# Mutational analysis of a minibinder against a Methylobacterium phage tail protein

A surface that intersperses charged side chains with small apolar ones poses a chemical problem: a binder must cover the apolar patches without burying charges that have no partner. The largely helical site examined here was of this kind. It belongs to a phage tail protein from an unclassified Methylobacterium, and the sequence used may be a single domain. All structures and binding effects were computed, and none was measured.

Target sequence: MLNLSPAPTEPTWIDLMEGVRLQIRPRSIVHILVSREAAGKAYIEERDAGLLDEASDLRATTAMVIRYARAVIADWSGIGDTNGDPAPVTPENVDALMARWDAYERFDQLVFTPALNANAGQSVDAAA

Starting minibinder, 87 residues: MSYKKFIRKLRMLLYEAFGTDDEKELAELVDKSTELMVEYAREEKPSFDVNEIYAFAAYLKSVPGLSKADIVENLYFWAKKELADNQ

Folding the sequences together gives this model.
Amino acid sequence: MLNLSPAPTEPTWIDLMEGVRLQIRPRSIVHILVSREAAGKAYIEERDAGLLDEASDLRATTAMVIRYARAVIADWSGIGDTNGDPAPVTPENVDALMARWDAYERFDQLVFTPALNANAGQSVDAAA
Amino acid sequence: MSYKKFIRKLRMLLYEAFGTDDEKELAELVDKSTELMVEYAREEKPSFDVNEIYAFAAYLKSVPGLSKADIVENLYFWAKKELADNQ
């Protein structure tokens, strides 16, 4: 069954954690596709290097989530640089944010997983 | 094998499918995903009709415009729904 749902048309603010807010771009299939590519590349690079282990799927998932964060974070508040000045949204600063376990986990729960589930809800179902 | 290990193996096949544009490799990944699901169902779900898995895979292959990576993804989500451990 294919269910059509309206997509958001403008960026929205979320509370990532106390004192930190993110502005998230509207969902787009392109964001999901670039994230899939990052997961696939991370996994294949490890496979080709002979480095696959018990955590390889988790590292590929991590690459996917971080790539999604780079794609959808438009702005933020409550994040400073080493001088205490507001940090700009750049790929490097998004990576630095996502290197924190607490930020990664909250972003995954609040932004990435809901986006993945909404995309999966557009999958074709077989009748029983 | 355990449900957790089964899902992890399916996810590994999914990530391989995300990482390649090779149509022969993608076709093999669809088949590997299907057979892994059948293997798990035979071992751990004795009342489950494995022909439902083959029928669903055949249905997905028949959908116009559905890429093979999308087929692997659909098999993965279907497995999480229909072959769940019910723990």

The binder initially met the target mainly through helices 1 and 4. A script chose the mutations, and each design was compared with the parent sequence, the best obtained up to that point. Residues belong to the binder unless identified as the target's.

## Arg8 to Leu and Asp70 to Ser

Arg8 in helix 1 rested against target Asp57, and Asp70 in helix 4 formed a salt bridge with target Arg36. With both replaced, binding was predicted to be poorer, and the parent sequence was kept. No reliable bound structure emerged. Each mutation removed a charge complementary to its target neighbor, so either could have been responsible.

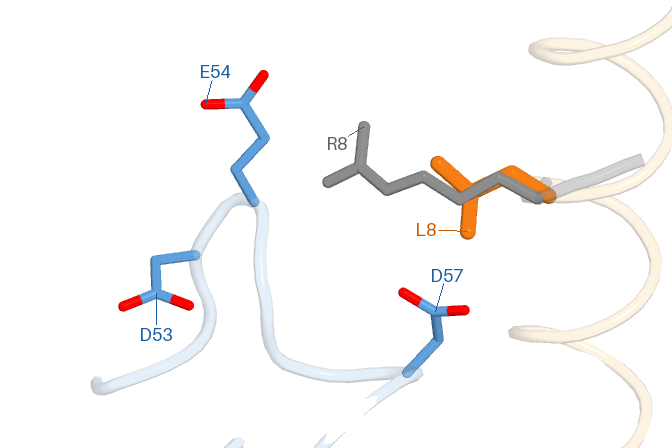
Arg8 to Leu near target Asp53, Glu54 and Asp57, with the old side chain gray, the new one orange and target residues blue. Dashes in these pictures mark polar contacts in a single prediction; a bond that most other predictions lack is treated as absent in the text.

## Tyr15 to Glu and Gly19 to Ala

Tyr15 in helix 1 lay against target Ala39, Tyr43, Asp57, Ala60, Thr61 and Met64, and hydrogen-bonded to that threonine. Gly19 grazed target Gly40 and Ile44. The pair was annotated as strongly reducing predicted affinity and was discarded. The binder could not be placed with confidence. Glutamate probably suited the mostly apolar pocket poorly, especially beside target Asp57, although the added methyl at position 19 may also have mattered.

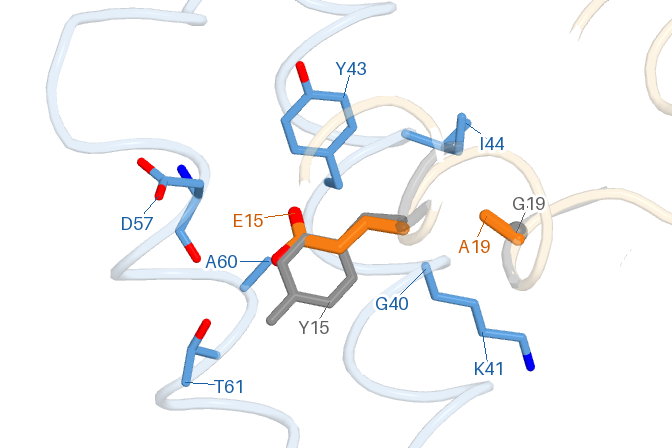
Tyr15 to Glu and Gly19 to Ala, overlaid on the parent pose near target Gly40, Tyr43, Ile44, Asp57 and Thr61.

## Arg11 to Val and Phe56 to Pro

Arg11 in helix 1 made a salt bridge with target Asp57, while Phe56 in helix 3 only brushed target Val124. Computation suggested much poorer binding, and the parent stood. The binding mode was unresolved. Valine cannot form the ion pair, and proline, lacking a backbone amide hydrogen, may have disrupted helix 3.

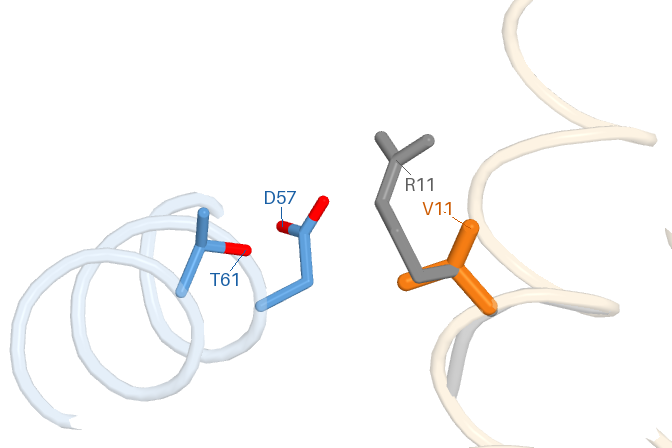
Arg11 to Val, overlaid on the parent pose beside target Asp57 and Thr61.

## Met12 to Lys and Phe18 to His

In helix 1, Met12 contacted target Tyr43 and Phe18 leaned on target Arg36. With these mutations, modelled binding came out far weaker than for the parent sequence, which was retained. No dependable complex was obtained. Histidine offers the arginine less apolar surface, and lysine added positive charge near a target helix that already carried arginines; either might explain the loss.

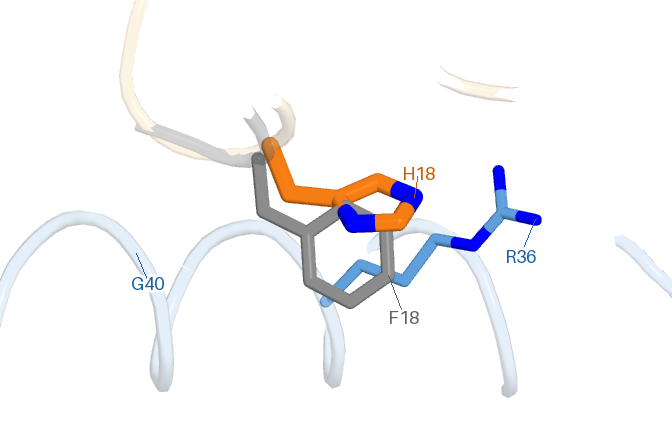
Phe18 to His, superposed on the parent pose near target Arg36 and Gly40.

## Tyr15 to Arg and Phe77 to Ile

Tyr15 filled the pocket between target Tyr43 and Met64, and Phe77 in helix 4 covered target Ala120. When both were mutated, binding was expected to be much poorer, so neither change was kept. The orientation of the binder was uncertain. Arginine could in principle pair with target Asp57, but that presumably did not make up for removing both aromatic rings.

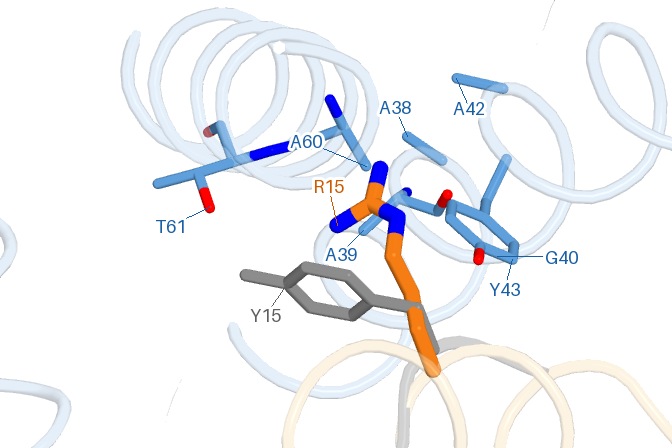
Tyr15 to Arg, overlaid on the parent pose among target Ala39, Tyr43, Ala60 and Thr61.

## Glu16 to Lys and Phe18 to Glu

Glu16 in helix 1 touched target Tyr43 and formed an ion pair with target Arg47; Phe18 abutted target Arg36. The computed annotation was strongly affinity-reducing, and the design was dropped. No trustworthy pose was found. Lysine may have been repelled by target Arg47, while glutamate at position 18 gave up an aromatic contact for a merely possible salt bridge.

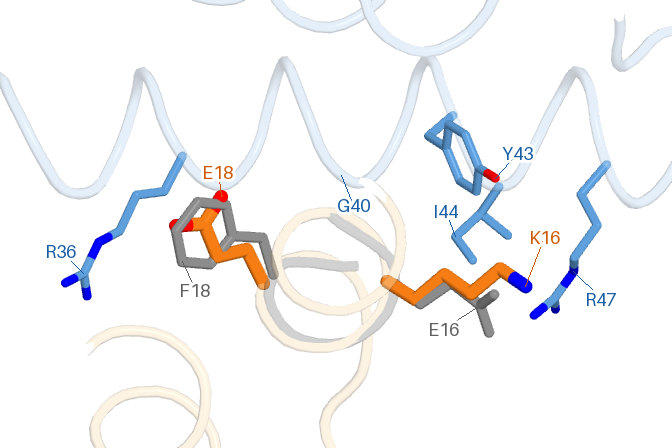
Phe18 to Glu and Glu16 to Lys, overlaid on the parent pose near target Arg36, Tyr43 and Arg47.

## Tyr15 to His and Lys81 to Thr

Tyr15 donated or accepted a hydrogen bond at target Thr61 within its pocket, whereas Lys81 in helix 4 scarcely reached target Asp125. Evaluation suggested much poorer predicted binding, leaving the parent in place. The complex was poorly defined. Given the marginal contact of Lys81, the likelier cause was that histidine was too short and polar to stand in for tyrosine.

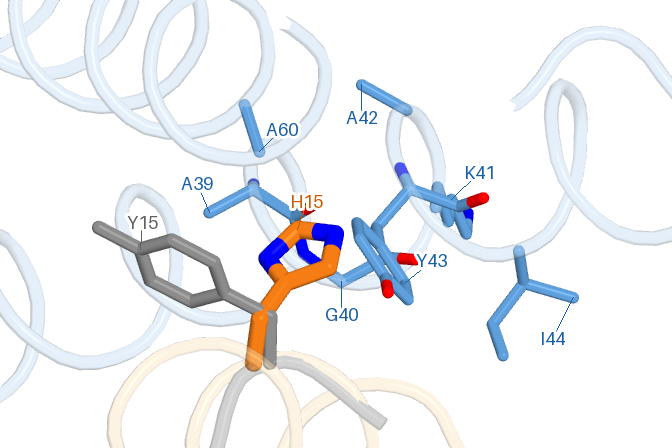
Tyr15 to His, superposed on the parent pose near target Ala39, Tyr43 and Ala60.

## Met12 to Asn, Glu16 to Leu and Glu82 to Gln

Met12 and Glu16 both touched target Tyr43, and Glu16 also paired with target Arg47. Glu82 in helix 4 had no persistent target contact. With all three mutations, predicted binding came out stronger, and this design became the parent sequence.

Asn12 stayed against target Tyr43, Leu16 lay on target Tyr43 and Arg47, and Gln82 remained outside the interface. Leucine plausibly covered the ring and the aliphatic part of the arginine well enough to offset an exposed salt bridge, since such bridges compete with water. The individual contributions were not separated.

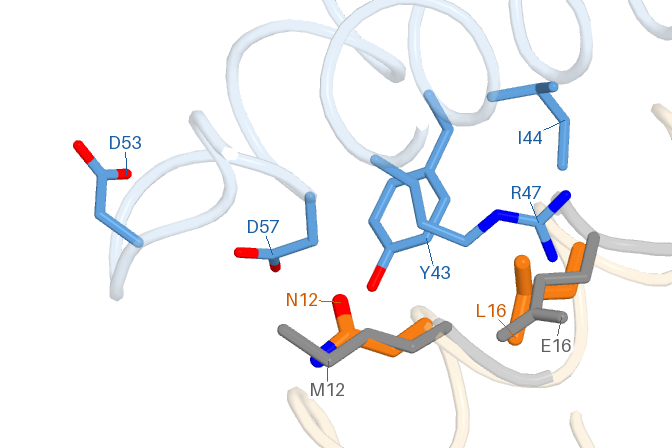
Glu16 to Leu and Met12 to Asn beside target Tyr43, Ile44, Arg47 and Asp57.

## Arg8 to His and Phe18 to Trp

In the new parent, Arg8 contacted target Glu54 and Asp57, and Phe18 still met target Arg36. With both substituted, binding was predicted to be poorer, and the parent was kept. His8 hydrogen-bonded to target Asp57 but did not reach target Glu54, and Arg11 packed less closely on the aspartate. Trp18 extended to target Ala39 and Met64. Its broader contact may have been outweighed by lost charge complementarity at position 8, or its bulk may itself have been unfavorable.

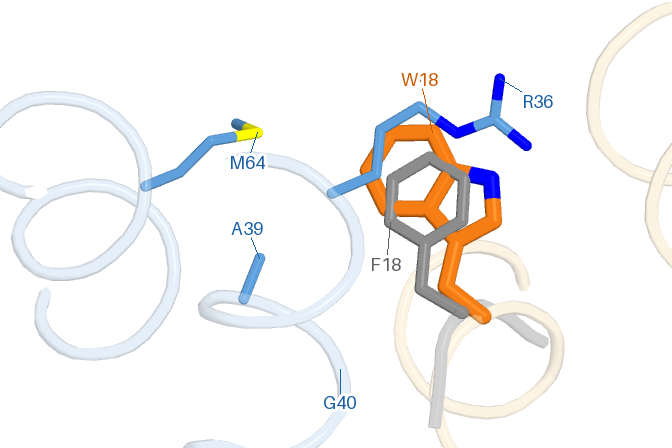
Phe18 to Trp near target Arg36, Ala39, Gly40 and Met64.

## Phe18 to Trp and Asp70 to Gln

Phe18 and Asp70 both engaged target Arg36, by packing and by a salt bridge respectively. The combination was annotated as lowering predicted affinity and was not adopted. Trp18 touched target Arg36 and Met64, Gln70 made no lasting contact, and Arg8 left target Glu54. Loss of the ion pair was a plausible cause, but tryptophan, never tested alone, could have contributed.

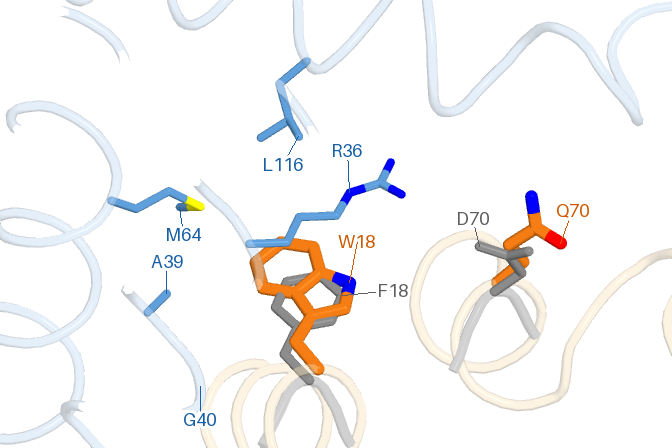
Phe18 to Trp and Asp70 to Gln around target Arg36, Met64 and Leu116.

## Tyr59 to Lys and Asp85 to Glu

Tyr59 in helix 3 rested on target Val124, while Asp85, in the terminal loop, had no regular target partner. Computation suggested better binding, and both mutations entered the parent sequence. Lys59 only skimmed target Ala127, and Glu85 remained unengaged. These contacts did not explain the gain, though they indicated that the tyrosine was dispensable.

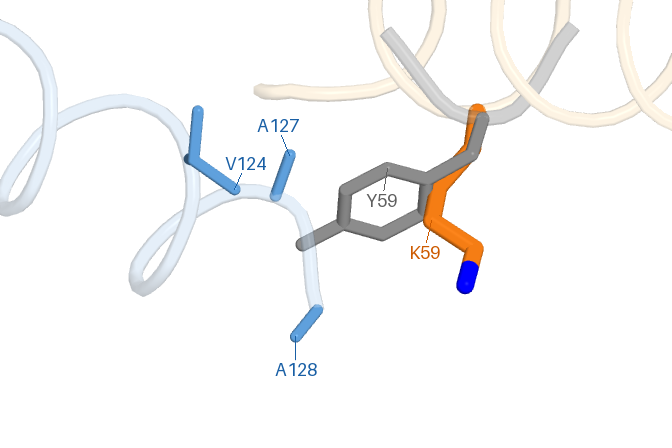
Tyr59 to Lys near target Val124, Ala127 and Ala128.

## Tyr15 to Asp and Asn74 to Leu

Tyr15 occupied its usual pocket. Asn74 in helix 4 touched target Ser123 and hydrogen-bonded to the backbone of target Val124. With these mutations, modelled binding came out far weaker than for the parent, which was retained. No credible pose resulted. Aspartate would probably leave the pocket underfilled and place a like charge near target Asp57, and the leucine side chain cannot hydrogen-bond.

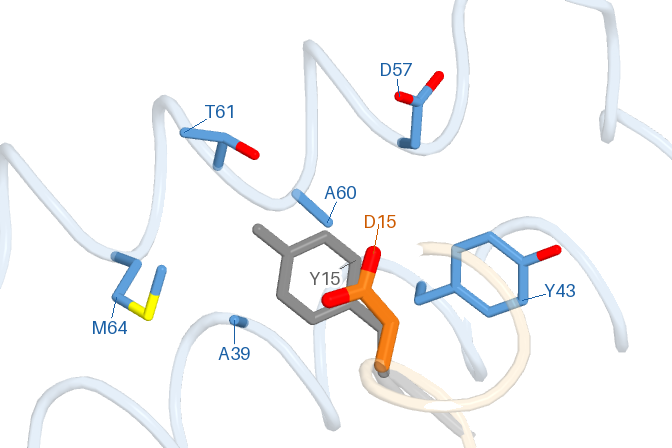
Tyr15 to Asp, overlaid on the parent pose among target Tyr43, Asp57, Thr61 and Met64.

## Leu16 to Tyr, Glu25 to Asp and Glu73 to Trp

Leu16 covered target Tyr43 and Arg47, Glu25 in helix 2 just reached the same arginine, and Glu73 in helix 4 paired with target Arg36. Once all three were changed, binding was expected to be much poorer, and the design was set aside. Its placement was unreliable. The large rings may have crowded the interface, while the shorter acid would have had less reach toward target Arg47.

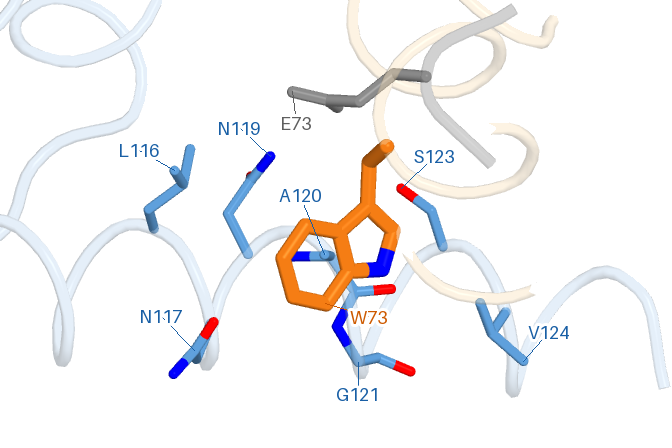
Glu73 to Trp, superposed on the parent pose near target Leu116, Asn119, Ala120 and Ser123.

## Asp21 to Lys and Glu73 to Leu

Asp21, in the loop after helix 1, had no stable target contact, and Glu73 formed a salt bridge with target Arg36. The computed annotation was affinity-enhancing, and the design became the parent sequence.

Lys21 stayed clear of the target. Leu73 settled on target Leu116 and Ala120, and Phe77 gained contact with target Asn117. Leucine probably extended the apolar face of helix 4 while Asp70 continued to serve the arginine, although an indirect effect of Lys21 could not be excluded.

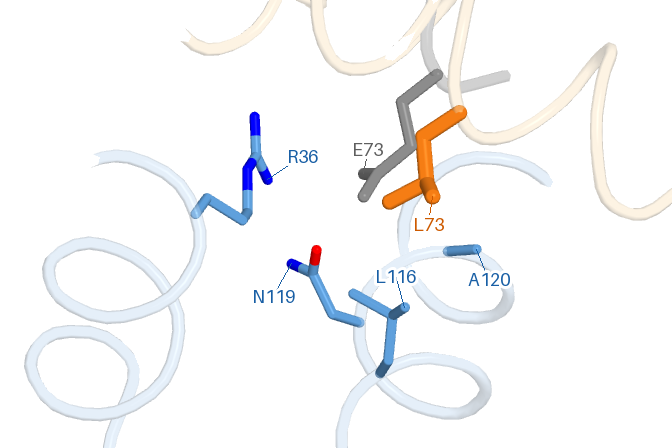
Glu73 to Leu near target Arg36, Leu116, Asn119 and Ala120.

## Phe18 to Leu and Leu73 to Glu

Phe18 lay against target Arg36, and Leu73 against target Leu116 and Ala120. Evaluation suggested poorer predicted binding, so the parent stood. Leu18 kept the arginine contact, Glu73 restored its salt bridge, and Asn74 hydrogen-bonded to the backbone of target Val124, but Phe77 lost target Asn117. This supported the inference that apolar packing at position 73 was worth more than the ion pair, with the caveat that the ring at position 18 was also removed.

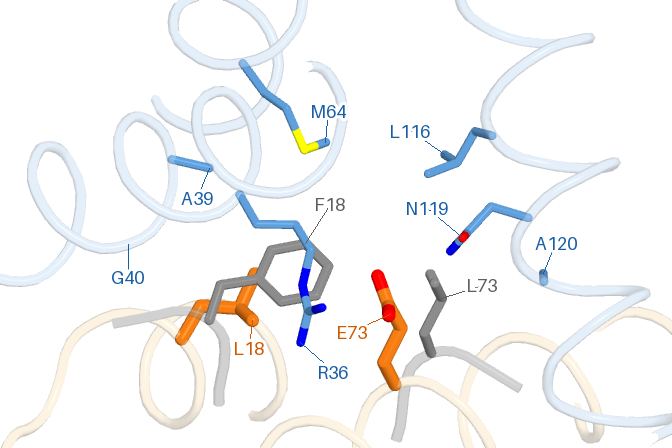
Leu73 to Glu and Phe18 to Leu around target Arg36, Met64, Leu116 and Ala120.

## Arg8 to Met, Asn12 to Thr and Glu25 to Ile

In this parent, Arg8 touched target Glu54 and Asp57, Asn12 hydrogen-bonded to target Tyr43, and Glu25 formed a salt bridge with target Arg47. With the three replaced, computed binding came out far weaker, and none was carried forward. The complex could not be modelled reliably. Disturbing several polar interactions at once was the likely cause, but no single mutation could be blamed.

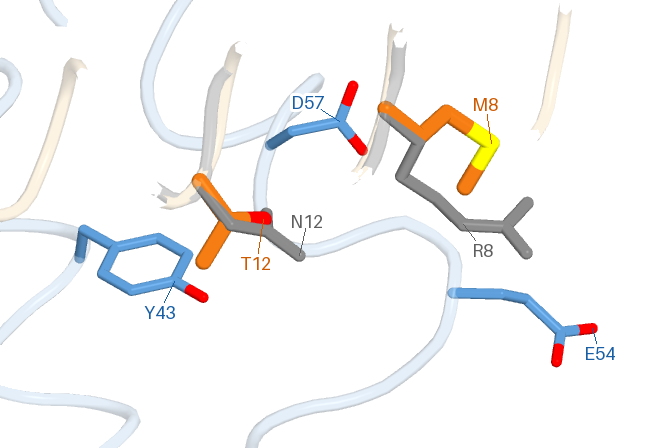
Asn12 to Thr and Arg8 to Met, overlaid on the parent pose near target Tyr43, Glu54 and Asp57.

## Leu16 to Phe, Glu25 to Ile and Leu60 to Val

Leu16 packed against target Tyr43 and Arg47, Glu25 paired with that arginine, and Leu60 in helix 3 had only fleeting contact with target Val124. With these changes, binding was predicted to be much poorer, and the parent was kept. No well-defined pose was obtained. Target Arg47 would have lost its acidic partner, and phenylalanine, like tyrosine earlier, may have been too bulky at position 16.

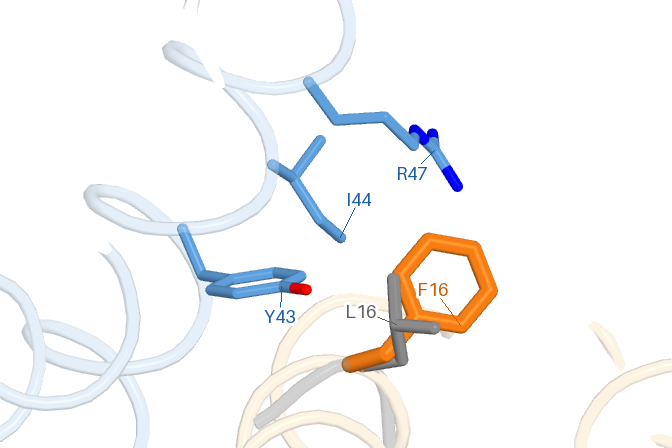
Leu16 to Phe, superposed on the parent pose beside target Tyr43, Ile44 and Arg47.

## Tyr15 to Val and Val63 to Ile

Tyr15 spanned its pocket from target Ala39 to Thr61, and Val63, in the loop after helix 3, touched target Ala127. The pair was annotated as reducing predicted affinity and was discarded. Ile63 preserved its contact, but Val15 reached only target Ala39. Arg11 moved from target Asp57 to target Thr61, Phe112 and Asp108, forming a salt bridge with the last, and Arg8 lost target Glu54. Valine was probably too small, and the rearrangement apparently did not compensate.

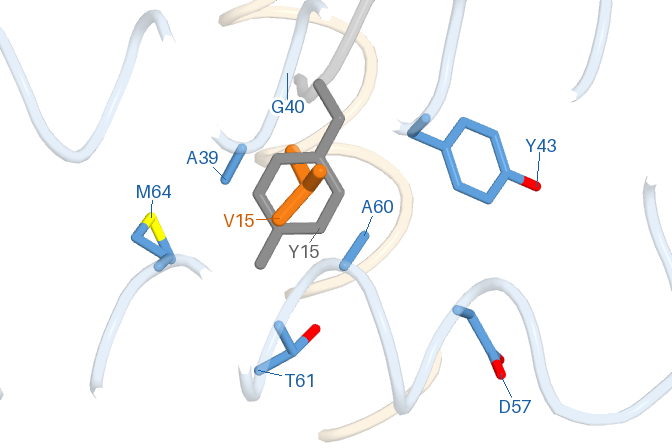
Tyr15 to Val among target Ala39, Tyr43, Asp57, Thr61 and Met64.

## Tyr15 to Trp and Leu73 to Tyr

Tyr15 held its pocket and its hydrogen bond to target Thr61, while Leu73 covered target Leu116 and Ala120. Computation suggested poorer binding, and the parent was retained. Trp15 kept most of the packing but hydrogen-bonded to target Asp57 instead. Tyr73 touched only target Leu116, Phe77 lost target Asn117, and Arg8 lost target Glu54. Either larger ring may have shifted the helices slightly out of register with the target.

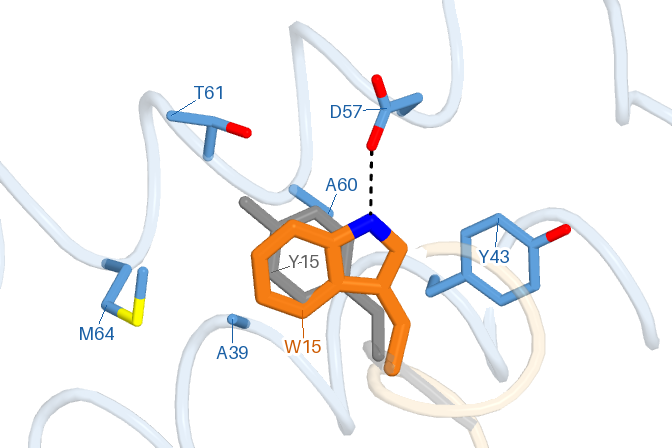
Tyr15 to Trp among target Ala39, Tyr43, Asp57, Thr61 and Met64.

## The resulting binder and the requirements of the site

The best design overall was the one that introduced Asp21 to Lys and Glu73 to Leu. It also carried Met12 to Asn, Glu16 to Leu, Tyr59 to Lys, Glu82 to Gln and Asp85 to Glu. It was predicted to bind far better than the starting sequence, and its interface was modelled with confidence.

Final sequence: MSYKKFIRKLRNLLYLAFGTKDEKELAELVDKSTELMVEYAREEKPSFDVNEIYAFAAKLKSVPGLSKADIVLNLYFWAKKQLAENQ

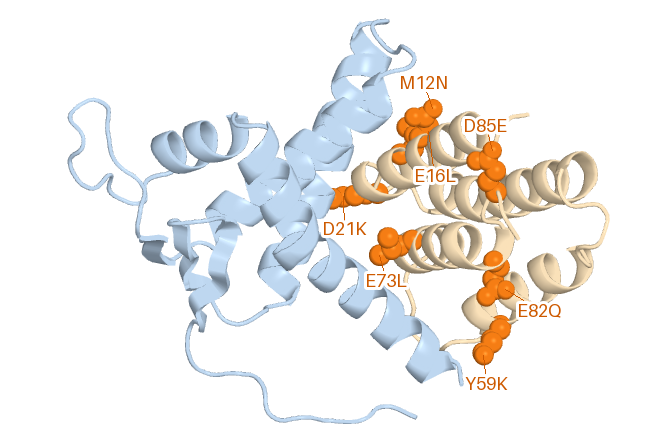
The final complex, with the target pale blue, the binder pale orange and side chains that differ from the start shown as orange spheres.

Because mutations were always made in groups, the preferences at individual positions remain inferences. The predictions favored tyrosine at position 15, filling the pocket around target Ala39, Tyr43, Ala60 and Met64 and hydrogen-bonding to target Thr61. Designs with charged residues or histidine there fared far worse, and those with valine or tryptophan lost less ground.

Around this anchor, the predictions favored medium-sized apolar side chains: Leu16 on target Tyr43 and Arg47, and Leu73 on target Leu116 and Ala120, with Phe77 alongside. Phe18 against target Arg36 was never improved upon. Neutral amides supplied hydrogen bonds, from Asn12 to target Tyr43 and from Asn74 to the backbone of target Ala120. Complementary charges completed the interface, with Arg8 and Arg11 at target Glu54 and Asp57, Glu25 at target Arg47, and Asp70 at target Arg36.

The predictions argued against replacing Tyr15, placing aromatic rings at positions 16 or 73, making position 18 polar, or introducing proline into helix 3. They favored exchanging a salt bridge for apolar packing only where another acidic residue of the binder remained within reach of the target arginine.